Changes to a minibinder against a putative glyoxalase from Aliivibrio

The target was a putative glyoxalase/bleomycin resistance protein from Aliivibrio, possibly a single domain of it.

Target sequence: MTQFEHANLTVPNIDAAIAFLLNAAPDFRIKADQNPEGKQRWVHIGNNTCYFALQEPHDSLTSIDNRKPYQNIAINHIGMIVENLDSIQNKLLSLGYEQNGDITQEKYGRRIYFYDKAHFEWELVEYNSEKEEERYYYE

Starting binder sequence: QLSELYREARREARGRPGVVVFGPSGLPFFLTEAEAELLAEYYREQAETTEDPRTARRFRRAARNARREIRRVRREQ

The predicted pose of the binder on its target:
């Protein structure tokens, strides 16, 4: 069966992304962290079934001020399914992470968006059903 | 594992002041003291296990800088 195996992301700061992901996805671990000569650092972080390949922009000293979702041709969001959204939300807020907007309530689930400490945005999704016709119900 | 150590550190870190961390790439960001301690230990472990000498030096520098910032914040209490 076809599955998402990884996504390759350019993030403003790899270490800020690592800190966020380890809090938001407790089963994630760092699989590799390499910085070959003449090339950019890259990190693989994930669980046994999927991972993110993280890298930074060519100019590693570049400010992170210019993310414009829906205005640039890019991936806008990546959603991660989590088991206990309230618990994760409380943990992230207590650690000083910034939530973007309110929880989005849907019939069979909830979605919330957080910035990591370098202001890259992550989406967390909790479903209250295992049934495909309920999870992907769109009116 | 790093995930388990991170969870334990988070339980201890509530309410503590933030720390500026410089990763191996040199870009700064702001974390809780507990998150910074976890990353400092991660960087130290990577410096010991990474085969590329340049990468190892970057991890050693990142670990030193994180520990220095943690000590500075504690002294300012």
């Amino acid at each position: 069966m076809t599955q998402f195996e990884h996504a390759n992301l350019t993030v403003p700061n790899i270490d800020a992304a690592i800190a966020f992901l380890l809090n938001a996805a407790p089963d994630f671990r760092i699989k590799a962290d390499q910085n070959p000569e003449g090339k950019q650092r890259w990190v693989h972080i994930g669980n046994n079934t999927c991972y993110f390949a993280l890298q930074e922009p060519h100019d590693s000293l570049t400010s992170i001020d210019n993310r414009k979702p829906y205005q640039n041709i890019a991936i806008n969001h990546i959603g991660m399914i989590v088991e206990n959204l309230d618990s994760i939300q409380n943990k992230l807020l207590s650690l000083g992470y910034e939530q973007n907007g309110d929880i989005t309530q849907e019939k069979y689930g909830r979605r919330i968006y957080f910035y990591d400490k370098a202001h890259f945005e992550w989406e967390l999704v909790e479903y209250n059903s295992e049934k495909e016709e309920e999870r992907y119900y769109y009116e | 594992q790093l995930s388990e150590l991170y969870r334990e550190a988070r339980r201890e870190a509530r309410g503590r002041p933030g720390v500026v961390v410089f990763g191996p790439s040199g870009l700064p960001f702001f974390l809780t003291e507990a998150e910074a301690e976890l990353l400092a230990e991660y960087y130290r472990e990577q410096a010991e296990t990474t085969e590329d000498p340049r990468t190892a030096r970057r991890f050693r520098r990142a670990a030193r800088n994180a520990r220095r910032e943690i000590r500075r914040v504690r002294r300012e209490q």

All structures here were predicted, and every binding outcome was computed from them rather than measured.

The first design was mutant R7F, and its predicted target binding was preserved. Binder position 7, in the first helix, made no lasting contact with the target as either arginine or phenylalanine, which probably explained why trading a charge for a ring mattered so little. The starting binder remained the parent sequence.

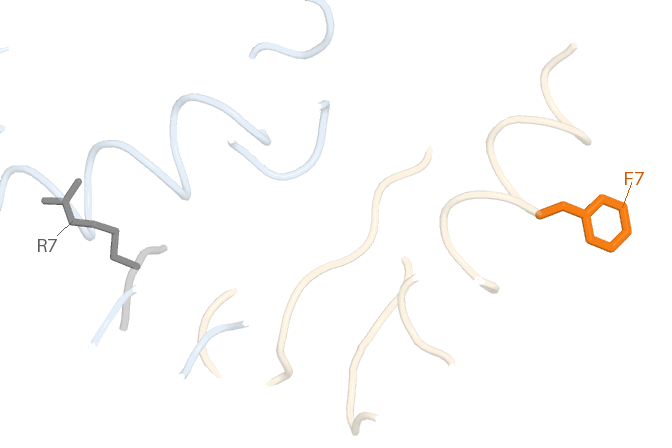
R7F, with no target residue near enough to draw, in the close-up colours of gray for the old side chain, orange for the new and blue for target residues. Only one of the repeated predictions is pictured each time, with dashes for its possible hydrogen bonds; the text goes by what most predictions agree on, which may be fewer bonds.

Our model suggested that Y6K+L39V hindered recognition of the target. Binder Y6, in the first helix, had made no regular contact, and L39, in the second, had only grazed target D15 and I18. The variant could not be placed reliably. So little contact hardly explained this, though either change might have disturbed the binder's own packing. Neither was kept.

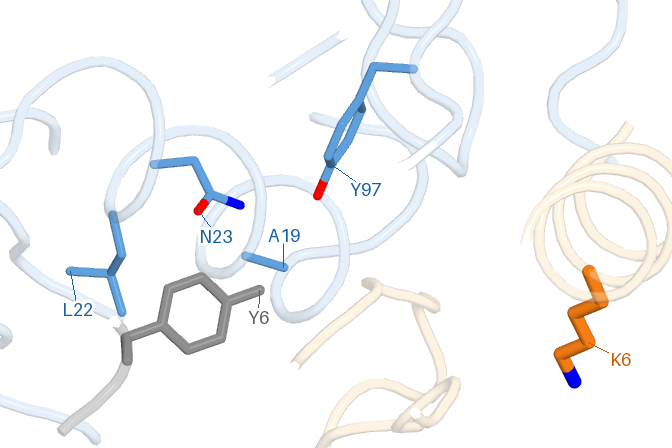
Y6K with target A19, L22, N23 and Y97.

With F59S in place, predicted binding was weaker than for the parent sequence. Binder F59, in the third helix, had rested against D33 on a target strand, and the serine variant found no dependable binding position. A small polar side chain presumably could not replace the ring's broad surface. F59 stayed.

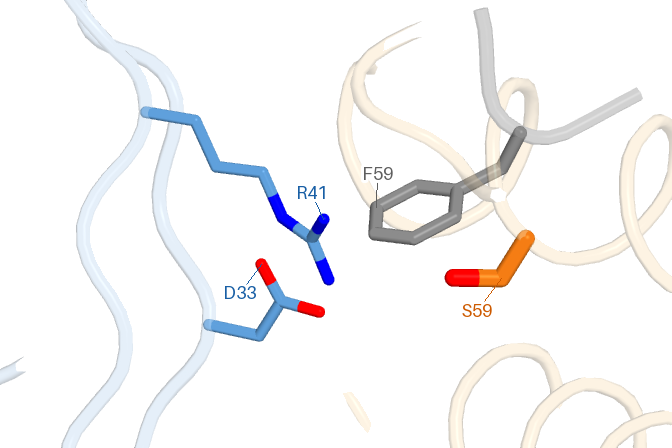
F59S with target D33 and R41.

Predicted affinity after E35N+R58T stood below that of the parent sequence. Binder E35, in the second helix, had hydrogen bonded to target N23 and Y97, packed against L95 and Y97, and formed a salt bridge with K117. Binder R58, in the third helix, had hydrogen bonded to target N35. Both replacements were shorter and uncharged, so either could have cost the design its well-defined placement. The pair was dropped.

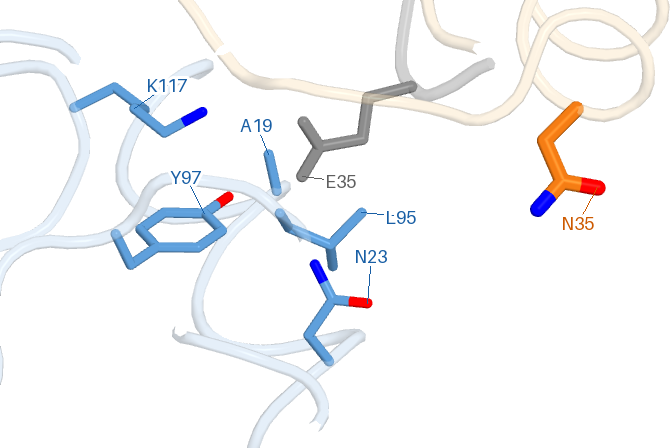
Binder E35N with target A19, N23, L95, Y97 and K117.

Mutant R7L+F59Y had diminished predicted binding, with no convincing arrangement on the target. Binder position 7 had already accepted phenylalanine, so suspicion fell on the hydroxyl added to ring 59, beside target D33. Leucine at 7 had not been tested alone, however, and the cause stayed open. The parent sequence was retained.

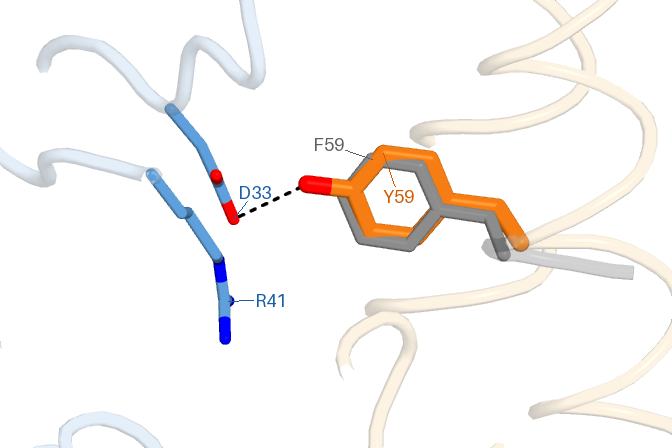
F59Y with target D33 and R41.

The model indicated that L27Y+R54K hindered recognition, leaving the complex uncertain. Binder L27, in the second strand, had made a backbone hydrogen bond to target N13. Binder R54, in the third helix, had hydrogen bonded to the backbone of target N35 and P36 and lain against E37. Lysine keeps the charge but offers fewer hydrogen bonds, while tyrosine might have crowded the strand. Neither change was adopted.

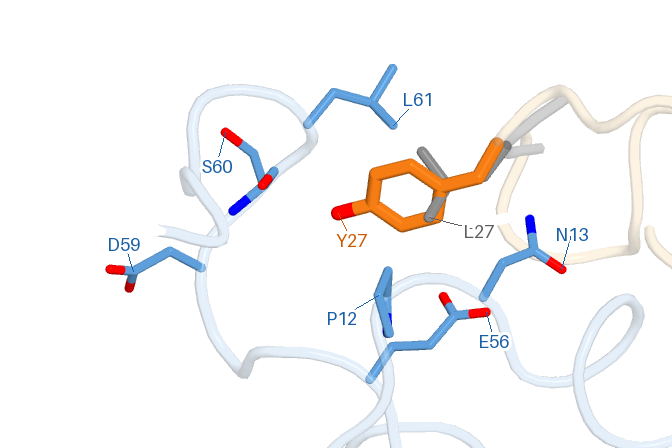
L27Y with target P12, N13, E56, D59, S60 and L61.

With R7L+S25D in place, binding was computed to be weaker than for the parent sequence. Binder S25, in a loop, had hydrogen bonded to target E56, whereas R7 had no steady partner. Aspartate would set one negative charge against another, a plausible but unisolated reason why no reliable complex emerged. Both changes were discarded.

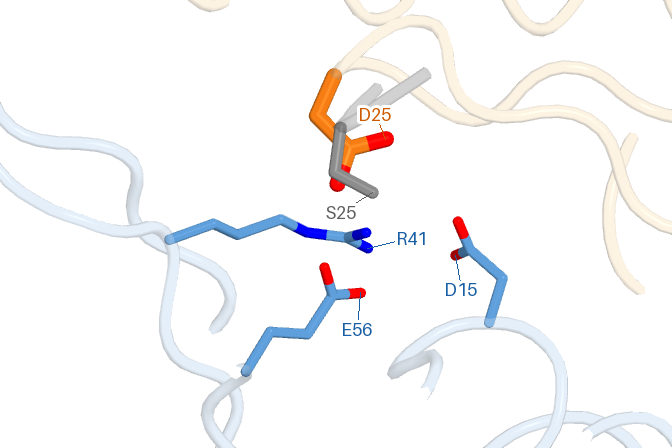
S25D with target D15, R41 and E56.

Modelled affinity after F29R+T32W fell below that of the parent sequence, and the binder's placement became unclear. Binder F29, in the second strand, had covered target N13, D15 and A16, and T32, in the following loop, had packed against target L95. Either swapping a flat hydrophobic ring for a flexible charge or adding much bulk at 32 could have spoiled the fit. The pair was set aside.

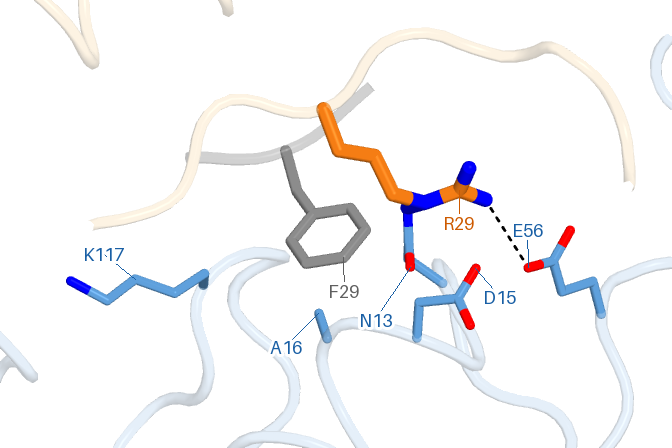
F29R with target N13, D15, A16, E56 and K117.

Mutant Y42W showed diminished predicted binding and no trustworthy position on the target. Binder Y42, in the second helix, had packed against target I30 and D33 and hydrogen bonded to D33. Tryptophan is larger and lacks the hydroxyl, so the site appeared to need tyrosine's particular shape or hydrogen bond. Y42 stayed.

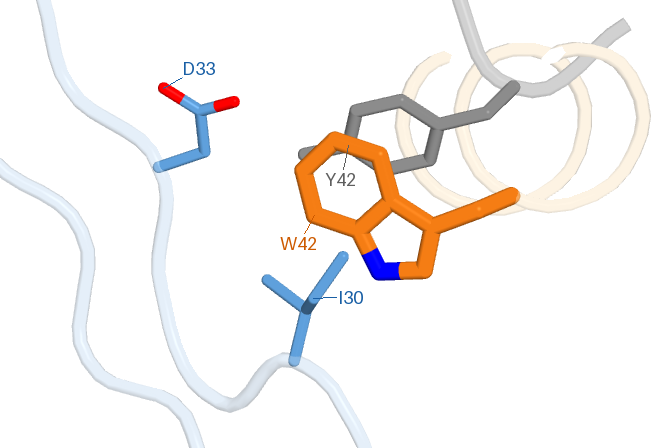
Y42W with target I30 and D33.

Our model suggested that L2D+T32S greatly enhanced recognition. Binder position 2, in the first helix, had no sustained target contact before or after. S32 only brushed target L95, where threonine had packed, and the salt bridge from binder E35 to target K117 disappeared. These contacts did not explain the gain. Aspartate can stabilise the start of a helix, but neither change was tested alone. This design became the parent sequence.

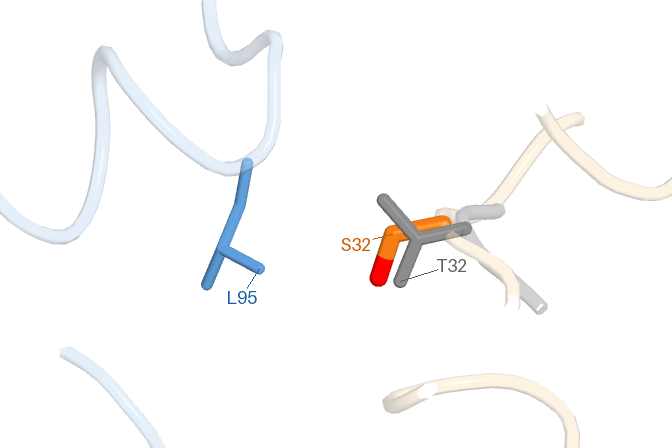
T32S with target L95.

With L31A in place, predicted binding was stronger than for the parent sequence. Binder L31, in the second strand, had packed against target A19, while alanine just skimmed K117. Binder L27 now packed against target E56, P28 gained a backbone hydrogen bond to N13, and F29 reached K117. Binder E35 lost its hydrogen bond to target N23 and its packing against L95. Removing bulk seemingly let the strand settle more favorably. L31A joined the parent sequence.

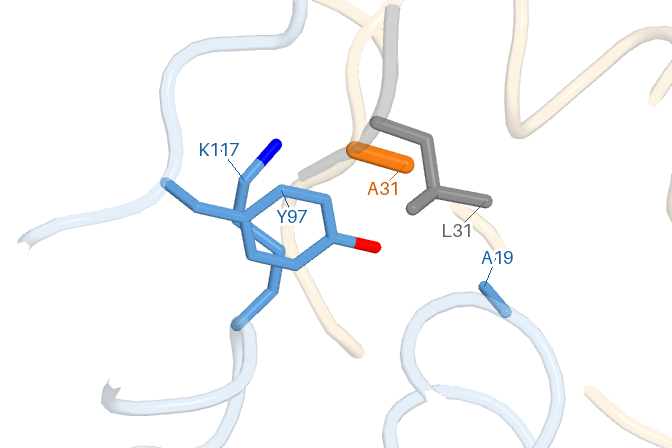
L31A with target A19, Y97 and K117.

Predicted affinity after E35A+F59D stood far below that of the parent sequence, with no credible complex. In the parent sequence, binder E35 packed against target A19 and Y97, hydrogen bonded to Y97 and again paired with K117. Alanine could supply neither polar interaction, and aspartate at 59 replaced the ring on target D33 with a like charge. Both changes probably hurt, and both were dropped.

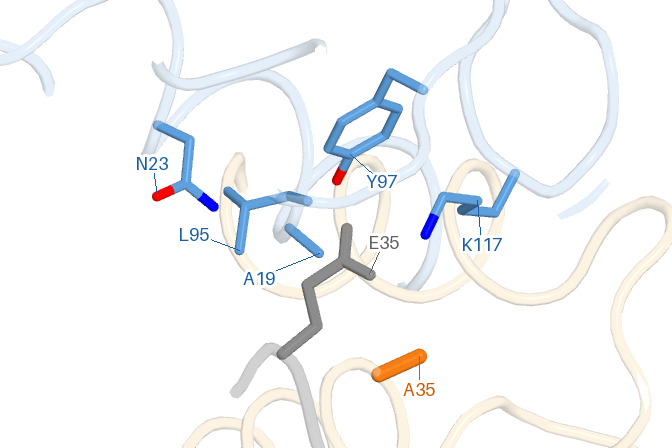
E35A with target A19, N23, L95, Y97 and K117.

Mutant R14K preserved predicted binding. This binder loop position kept its positive charge and had no persistent target contact in either form, consistent with the neutral result. The change was not carried forward.

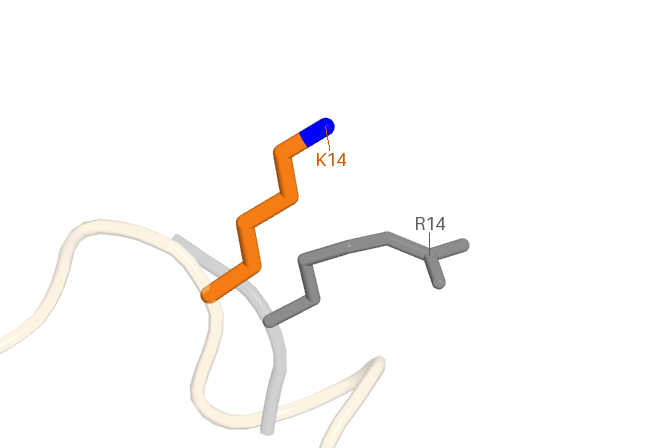
R14K, with no target residue near enough to draw.

The model indicated that E35V+Y43P severely hindered recognition, and it gave no dependable placement. Valine removed the carboxylate that binder E35 had offered target Y97 and K117. Binder Y43 had both packed against and hydrogen bonded to target D15, and proline would forfeit this while probably distorting the second helix. Their shares could not be separated, and neither was kept.

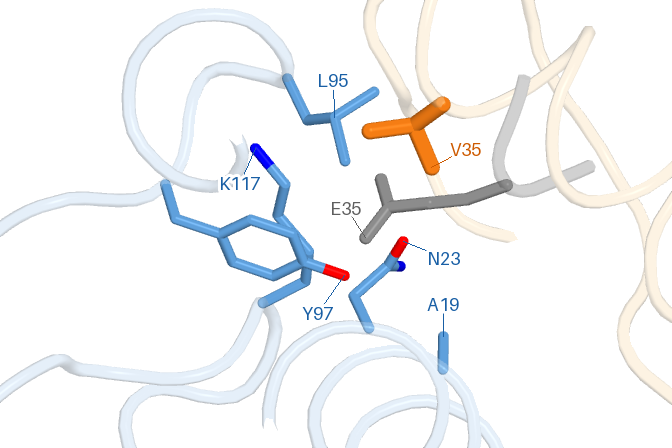
E35V with target A19, N23, L95, Y97 and K117.

With E12L in place, predicted binding was about the same as for the parent sequence. Neither side chain at this position in the binder's first helix engaged the target steadily. The backbone hydrogen bond from binder L27 to target N13 was lost at no evident cost. E12 was retained.

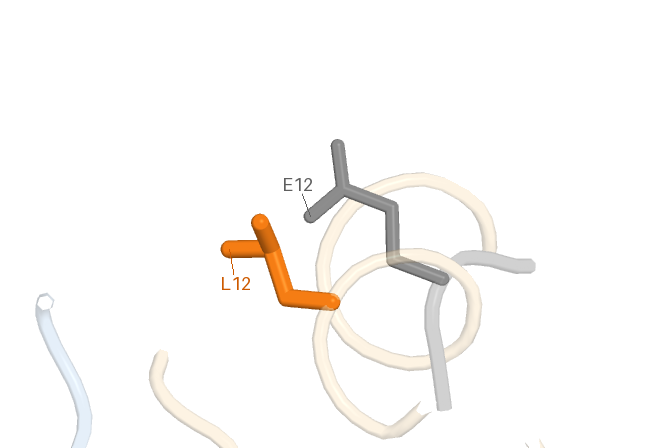
E12L, with no target residue near enough to draw.

Computed affinity after P28A+A63Y stood above that of the parent sequence. Binder A28, in the second strand, kept proline's backbone hydrogen bond to target N13, while L27 lost its own. Position 63, in the third helix, had no regular target contact either way. The contacts did not account for the gain, which might have come from a less constrained strand or better packing within the binder. Both changes entered the parent sequence.

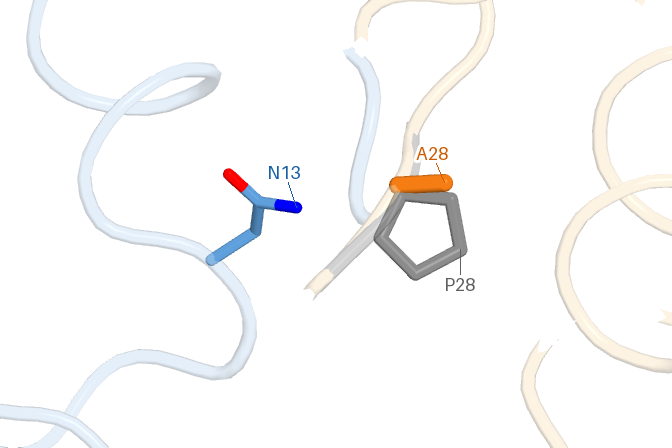
P28A with target N13.

Mutant E12L+F59Y had diminished predicted binding. Binder L12 again had no steady target contact, while Y59 hydrogen bonded to target D33 in place of phenylalanine's packing. Binder L39 gained packing against target D15, and R54 lost its packing against E37. Since E12L had been neutral in the previous parent sequence, F59Y was the likelier cause, suggesting that the hydrogen bond was a poor trade for ring packing. Neither change was kept.

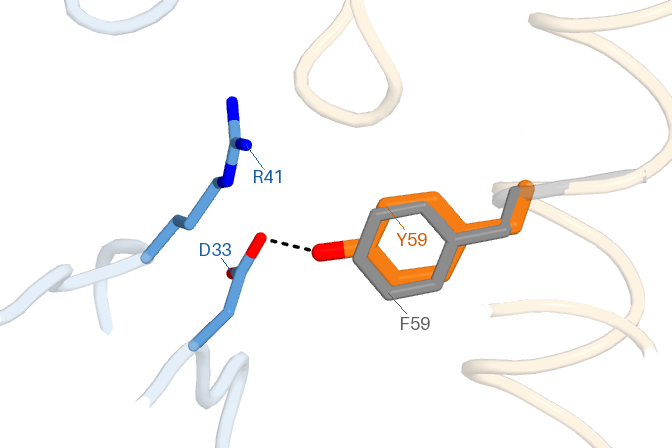
F59Y with target D33 and R41.

Our model suggested that S32D+Y43A severely hindered recognition, leaving no well-defined complex. Binder S32 had only lightly touched target L95 and K117, and aspartate brought a charge near that leucine. Alanine at 43 removed the ring and hydroxyl that had engaged target D15. That loss seemed the likelier cause, though it was not isolated. The pair was dropped.

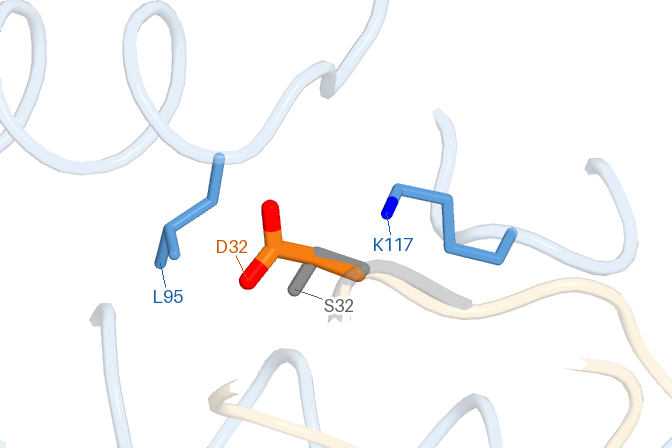
S32D with target L95 and K117.

The best design overall carried L2D+P28A+L31A+T32S+A63Y. Its predicted binding was far stronger than that of the starting binder, and its interface was modelled with confidence.

Final binder sequence: QDSELYREARREARGRPGVVVFGPSGLAFFASEAEAELLAEYYREQAETTEDPRTARRFRRAYRNARREIRRVRREQ

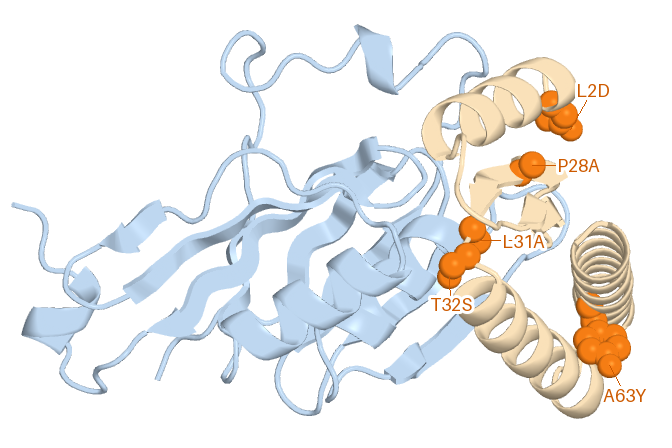
The final complex, with the target pale blue, the binder pale orange and side chains that differ from the start as orange spheres.

The predictions favored a binder that met this target's acidic residues with aromatic rings: tyrosine at 42 against target I30 and D33, phenylalanine at 59 against D33, tyrosine at 43 on D15, and phenylalanine at 29 across N13, D15, A16 and K117. Polar support came from binder E35 to target Y97 and K117, S25 to E56, R54 to E37, R58 to N35, and the backbone of A28 to N13. Binder P24, L27 and L38 added packing against target R41, E56 and L22, respectively. Small side chains were favored at binder 31 and, less certainly, at 28 and 32.

The predictions argued against tryptophan at binder 42, serine or probably tyrosine at 59, acidic side chains facing target D33 or E56, and removing the glutamate at 35 or the tyrosine at 43. The evidence was most direct for positions 31, 42 and 59, where single changes were tested, and elsewhere at the interface it rested on paired changes or modelled contacts.